# Mutational analysis of a minibinder against a Eubacteriales sugar transferase

The target is undecaprenyl-phosphate 4-deoxy-4-formamido-L-arabinose transferase from Eubacteriales, possibly a single domain of it.

Target sequence: MNITDVAIIIPCYNPDEKFINFLNDLTEAGYENIIVINDGSKKDTRHFFDEAVRKYKCDLVFHSINLGQGRAYKTGFNYYLSDACGGGV

Starting minibinder, 91 residues: QYEFVDNVDEAAYIIQEELFRIIIASSGGSPSDLIPPVAFPKKSTKGLSKKEKRKARRYFIRIIKNTNKYLKKKGYKPLDYSLSDLDLDDQ

The two are predicted to dock like this:
């Protein structure tokens, strides 16, 4: 399986610069299908998600409040299923 | 050619191992604040049947459980989830 043929679900709550470091290293390794779940993060972290979308071309899905890791994984997986169904670029 | 369920467990393990190496490196060896990513195959984009979606959901749950086993084996903080949080077939 080629790494460009995988989807990566990243739950994210109140990130710091480690989140951006991780995205940089993922994209340098060749991963292209990255789905970030903003699990109700505080407003002052919004720029990390903006950078994820603009610079690293991540898909972004959000919760209006923090729902926890399990719910974030579920949200990401449901997004992947919808993306696979509708998924011409 | 590749069906969604084909070779998912082996491919997921190899990719998951690489992702953990990357997250550890990105965090300076202490990834306590990063929630572990989960990888699985992205199939070509045509709509999945209900049956295919159920298979995909079962594989997703299996991947999450296997990720949690890997974290415990390596001494990392386990994932914080309940099965009801992951239940893709319940209302």
């Amino acid at each position: 399986m080629n790494i460009t043929d995988v989807a990566i679900i990243i739950p994210c709550y109140n990130p710091d610069e480690k989140f951006i470091n991780f995205l940089n290293d993922l994209t340098e390794a060749g991963y292209e299908n990255i789905i970030v779940i903003n699990d109700g993060s505080k407003k002052d972290t919004r720029h990390f998600f903006d950078e994820a979308v603009r610079k690293y071309k991540c898909d972004l899905v959000f919760h209006s409040i923090n729902l926890g890791q399990g719910r974030a994984y579920k949200t990401g997986f449901n997004y992947y299923l919808s993306d696979a169904c509708g998924g011409g670029v | 050619q590749y069906e969604f369920v084909d070779n998912v467990d082996e491919a997921a393990y190899i990719i998951q191992e690489e992702l953990f190496r990357i997250i550890i490196a990105s965090s300076g060896g202490s990834p306590s604040d990063l929630i572990p990513p989960v990888a699985f195959p992205k199939k070509s984009t045509k709509g999945l049947s209900k049956k295919e979606k159920r298979k995909a959901r079962r594989y997703f749950i299996r991947i999450i459980k296997n990720t949690n086993k890997y974290l415990k084996k390596k001494g990392y903080k386990p994932l914080d989830y309940s099965l009801s949080d992951l239940d893709l077939d319940d209302q």

The site comprises a target strand running from V6 to P11 and neighbouring helical surfaces, which bear F22 in one region and Y73, K74, F77 and Y80 in another. Every structure and binding effect described here is predicted by computation, not measured. Each mutant is built on, and compared with, the best design so far, called the incumbent.

## Y2F and D80N

Both mutations lie in binder loops. Y2 has no consistent target contact, while D80 makes a backbone hydrogen bond to target Q69. The pair is predicted to be neutral, and the starting design remains the incumbent. F2 also lacks a partner, and N80 keeps the bond, as expected of a backbone interaction.

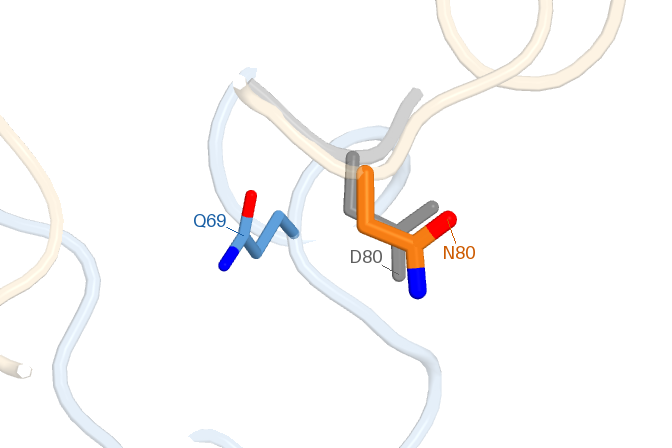
D80N beside target Q69, with the old side chain gray, the new one orange and the target residue blue. Throughout, dashed lines are the polar contacts of just the one model drawn; the text counts only contacts that most of the models share.

## Y2F, E18I, V38I and D80N

The same loop mutations are joined by two others. Binder E18, in helix 1, touches and hydrogen-bonds to target Y31. V38, in the binder strand, pairs through its backbone with target I9 and touches target Y73.

Predicted binding is much stronger, and all four mutations are carried forward. I18 keeps a nonpolar contact with target Y31, while I38 adds side-chain contact with target I9. Target V6 now meets binder A39 instead of I15. Since the loop pair is neutral alone, the gain probably comes from better hydrophobic packing by one or both isoleucines.

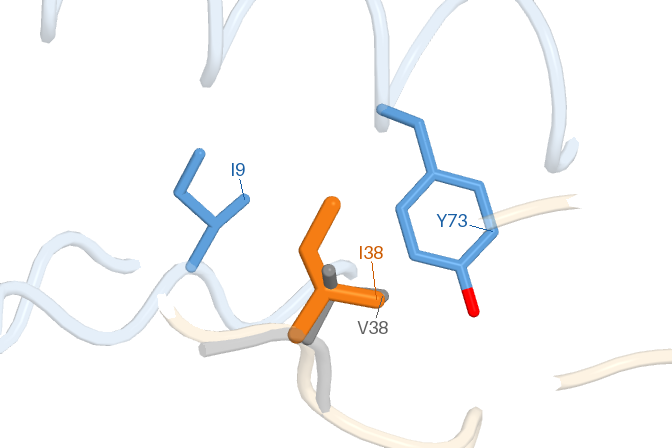
V38I with target I9 and Y73.

## F4M, I35L, I38F and L79N

Binder I38 and the loop residues I35 and L79 all meet target Y73, with I35 also reaching target P11 and Q69. Binder F4, in a loop, has no regular partner. This mutant is predicted to be strongly deleterious and is discarded. It cannot be placed reliably on the target. Phenylalanine may crowd the strand pairing, but no single mutation can be blamed.

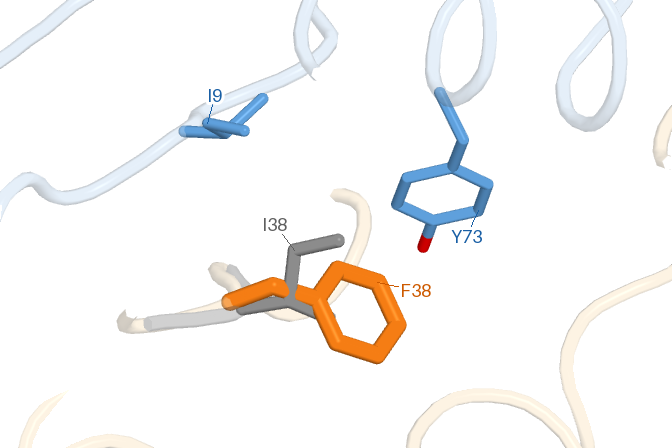
I38F with target I9 and Y73.

## F60L

F60, in binder helix 2, lies against target Y73, K74 and F77. With leucine there, predicted binding is much weaker, so the incumbent stands. L60 reaches only target F77. The broad aromatic ring apparently spans this helical surface in a way that the smaller, branched side chain cannot.

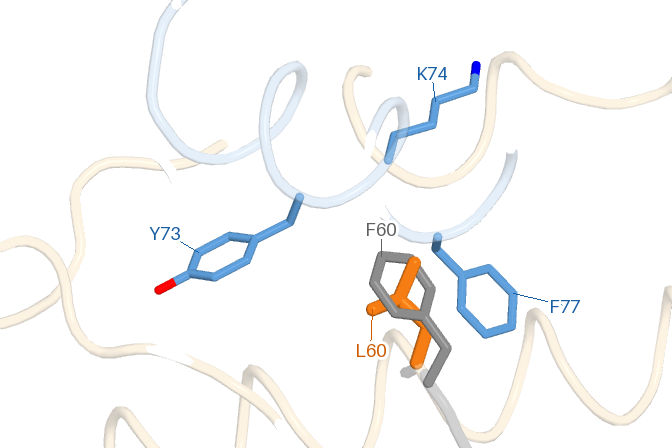
F60L with target Y73, K74 and F77.

## I35R, I38E, A39R and K43L

Charges replace binder I35, I38 and A39, which together cover target V6, I9, P11, Q69 and Y73. Leucine replaces the binder loop residue K43, which hydrogen-bonds to the backbone of target Y80 and S82. The combination is predicted to be highly deleterious and is dropped. No dependable complex emerges, plausibly because burying charges against a largely nonpolar surface is costly, although losing the lysine may also matter.

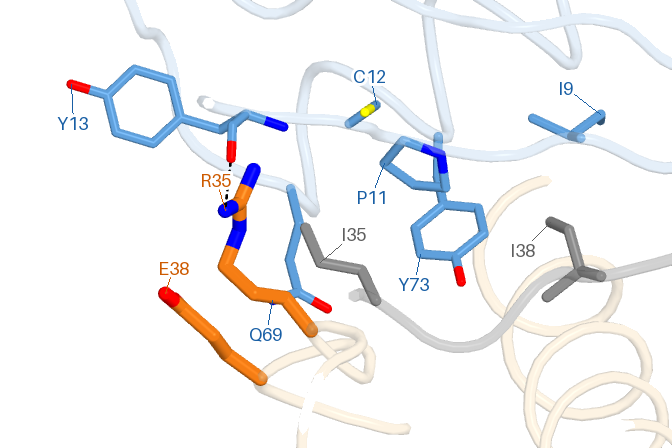
I35R and I38E with target I9, P11, C12, Y13, Q69 and Y73.

## F2L, I38T, K53R and N80S

In the binder, F2 has no lasting contact, I38 sits against target I9 and Y73, K53 in helix 2 grazes target L81, and N80 bonds to target Q69. Predicted binding is far weaker, and none of the mutations is kept. The mutant's position on the target is uncertain. Threonine preserves β-branching but brings a hydroxyl to a hydrophobic contact, making it a likely though unproven cause.

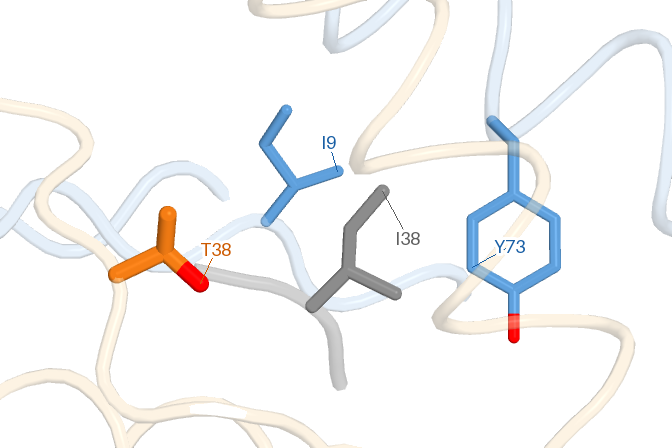
I38T with target I9 and Y73, the mutant laid onto the incumbent's pose.

## F4A

Binder F4 touches target Y80 in the starting design but has no persistent contact in the incumbent. Truncation to alanine is predicted to be strongly deleterious, and F4 stays. A4 makes no regular contact either, while binder I18 loses its contact with target Y31. These changes hardly explain so large an effect; the ring may support the binder's own fold.

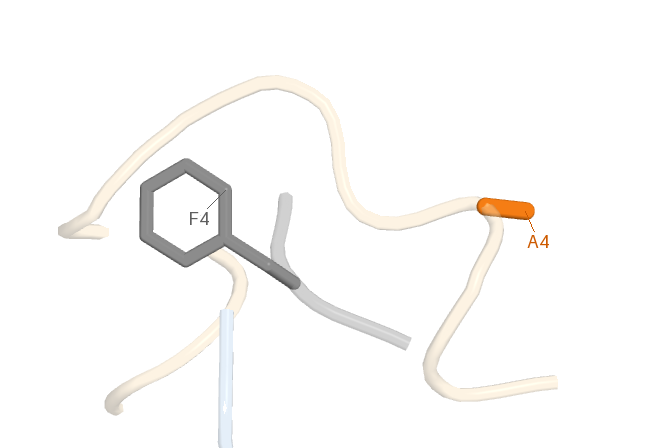
F4A, with the old binder laid onto the new pose and no target residue close enough to draw.

## R57L and F60L

Both residues project from binder helix 2 onto target F77, and F60 also covers target Y73 and K74. The double mutant has much weaker predicted binding and is set aside. Its complex cannot be modelled with confidence. F60L alone could account for the loss, so the effect of R57L is unknown, except that it offers no rescue.

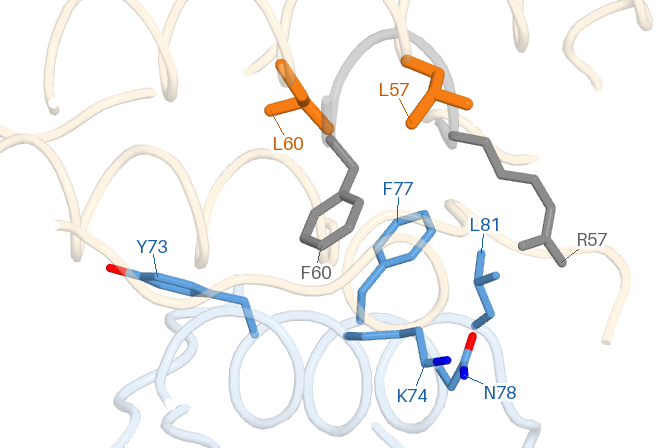
R57L and F60L with target Y73, K74, F77, N78 and L81, the mutant laid onto the incumbent's pose.

## I38M, A39M, L48I and L86A

In the binder strand, I38 contacts target I9 and Y73, and A39 contacts target V6. The binder loop residue L48 brushes target Y80 and L81, while L86 in binder helix 3 rests on target G70. Predicted binding is far weaker, leaving the incumbent in place. No reliable arrangement is found. Adjacent methionines may fit the paired strands poorly, but their effect is not isolated.

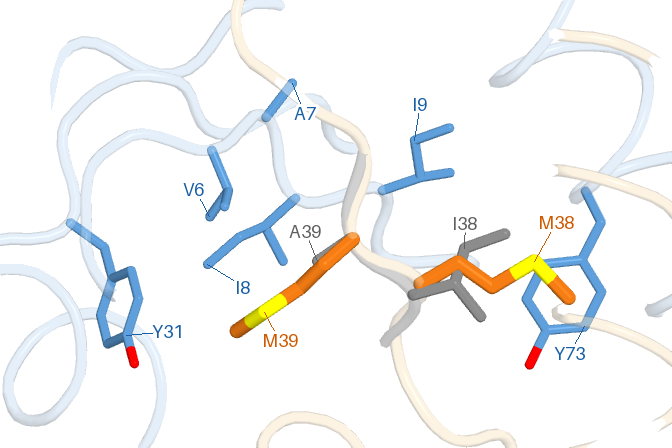
I38M and A39M with target V6, A7, I8, I9, Y31 and Y73.

## I35S and I38A

Smaller residues replace the binder isoleucines that cover target I9, P11, Q69 and Y73. The change is predicted to be severely deleterious and is not retained. S35 keeps target P11 and hydrogen-bonds to Q69, but loses Y73. A38 keeps the backbone pairing and target Y73, but loses side-chain contact with target I9. Binder I15, I18 and A39 also lose contacts. Hydrogen bonding seems unable to replace the missing hydrophobic bulk.

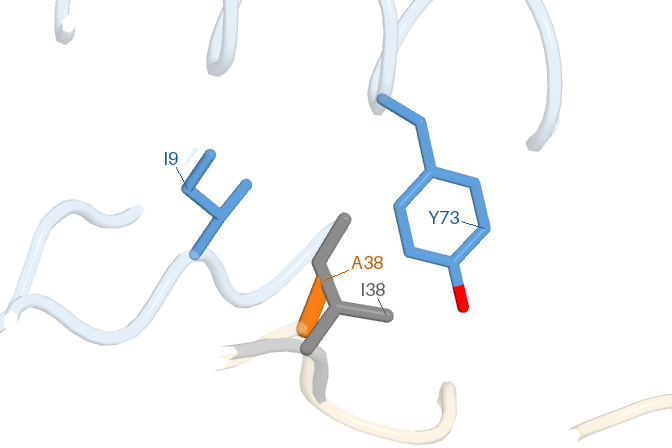
I38A with target I9 and Y73.

## I23L and T45K

I23, in binder helix 1, contacts target F22, whereas the binder loop residue T45 has no stable partner. Predicted binding is stronger, and this mutant becomes the incumbent. L23 still meets target F22, K45 gains no steady contact, and binder I18 loosens against target Y31. The contacts do not explain the gain, which could reflect leucine's shape or the added charge.

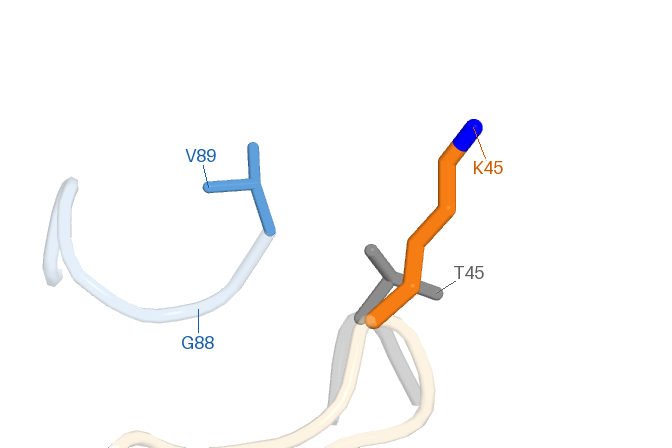
T45K with target G88 and V89.

## A12L

A12 lies in binder helix 1, without sustained target contact. Leucine here is predicted to be beneficial and is carried forward. L12 just reaches target V6, and binder K53 settles against target L81. The larger side chain may fill space at the edge of the interface or steady the helix.

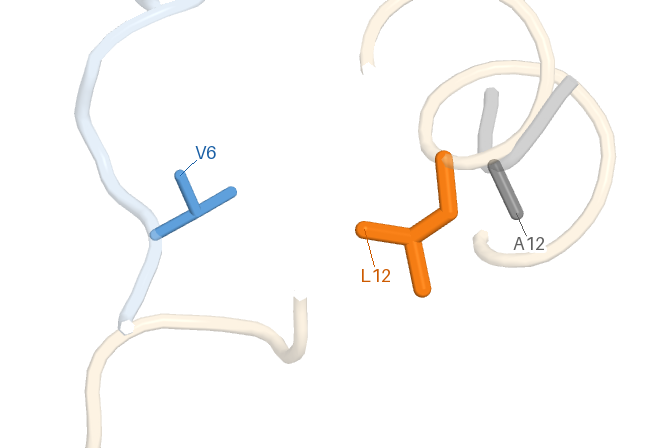
A12L with target V6.

## A11V, I18F, L34M and K42Q

In binder helix 1, A11 lightly contacts target M1, and I18 grazes target I3 and Y31. In the binder loops, L34 meets target K18, while K42 pairs with the backbone of target D5 and lies against D5 and V6.

Predicted binding is essentially unchanged, and the incumbent is retained. V11 and F18 make firmer contact with the same partners, M34 adds target F22, and Q42 adds a hydrogen bond to target N33. These additions may be worth little, or gains and costs may cancel.

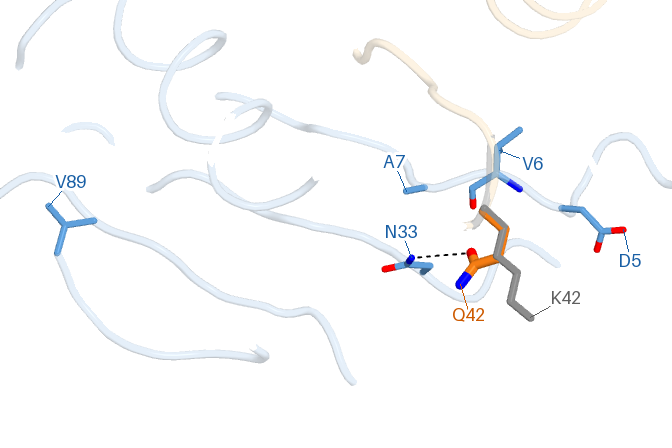
K42Q with target D5, V6, A7, N33 and V89.

## F20I and S82T

Neither binder F20, in helix 1, nor binder S82, in a loop, consistently touches the target. The mutations are predicted to be neutral and are not adopted. The new residues likewise lack partners, which probably explains the tolerance.

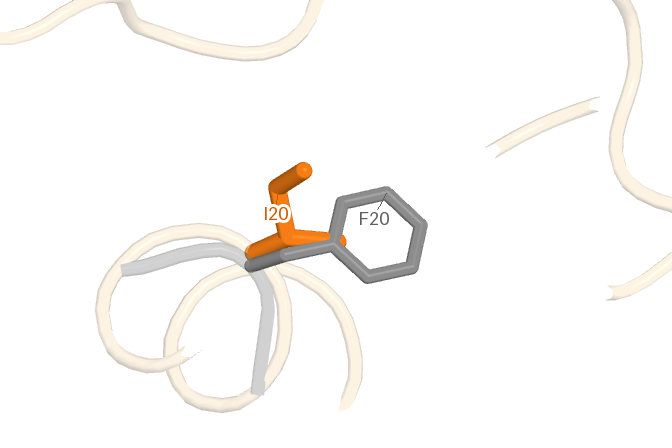
F20I, with no target residue near enough to draw.

## Q16N and L83D

Binder Q16 in helix 1 and L83 in helix 3 have no regular target contacts. Predicted binding stays about the same, as does the choice of incumbent. Neither new residue engages the target, but contacts around helix 3 shift. Binder N80 gains a backbone bond with target G70, and binder S84 and L88 engage target K74, while binder D85 and L86 lose packing against target R71 and G70. The exchanges may offset one another.

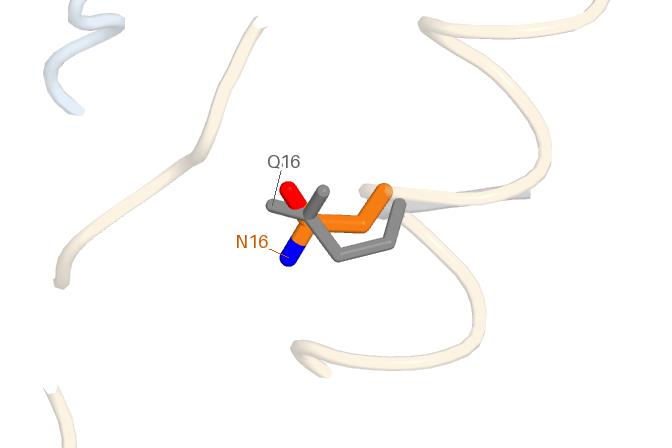
Q16N, with no target residue near enough to draw.

## P37F

P37, in the loop just before the binder strand, rests against target F22. Phenylalanine makes predicted binding much weaker, so proline is kept. F37 only skims target I8, I9 and Y73. Binder I35 loses target P11 and Q69, and binder P36 loses its backbone bond to target Y73. Proline's compact, rigid ring probably holds the loop in a shape that positions its neighbours.

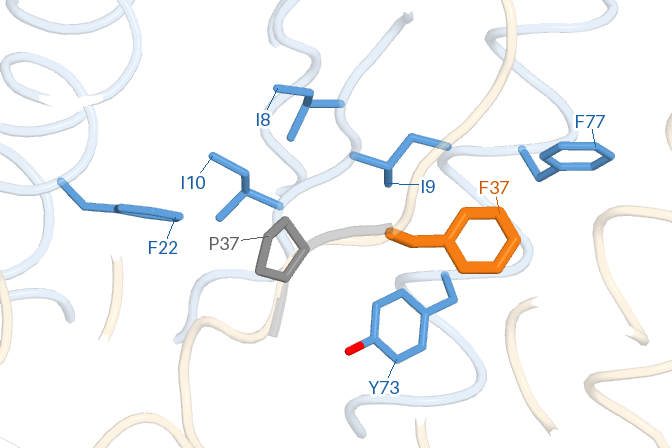
P37F with target I8, I9, I10, F22, Y73 and F77.

## The final design and what the target favors

The best design is the incumbent established by A12L. It carries Y2F, A12L, E18I, I23L, V38I, T45K and D80N, has a confidently modelled interface, and is predicted to bind much more strongly than the start.

Final sequence: QFEFVDNVDEALYIIQEILFRILIASSGGSPSDLIPPIAFPKKSKKGLSKKEKRKARRYFIRIIKNTNKYLKKKGYKPLNYSLSDLDLDDQ

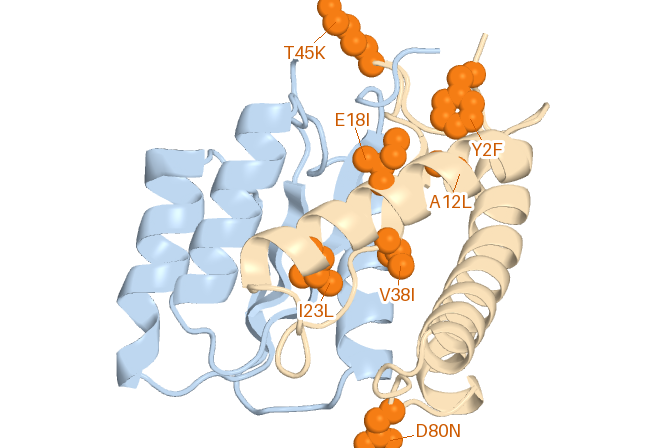
The final complex, with the target pale blue, the binder pale orange and side chains that differ from the start as orange spheres.

The predictions favor a binder whose residues 38, 40 and 42 pair with the backbone of target I9, A7 and D5, surrounded by closely fitting hydrophobic side chains. They favor isoleucine at binder positions 35 and 38, proline at 37, and phenylalanine at 60 to span target Y73, K74 and F77. Helix 1 fares best with a nonpolar face toward target V6, F22 and Y31, including leucine at binder position 12. Binder I18 and L23 suit that face, although neither is tested alone.

The predictions argue against shrinking binder F60 or F4, despite the latter's lack of target contact, and against a bulky replacement for P37. Every mutant that makes I38 smaller, longer, aromatic, polar or charged also fares far worse, though always alongside other mutations. Extra peripheral contacts do not by themselves ensure stronger predicted binding.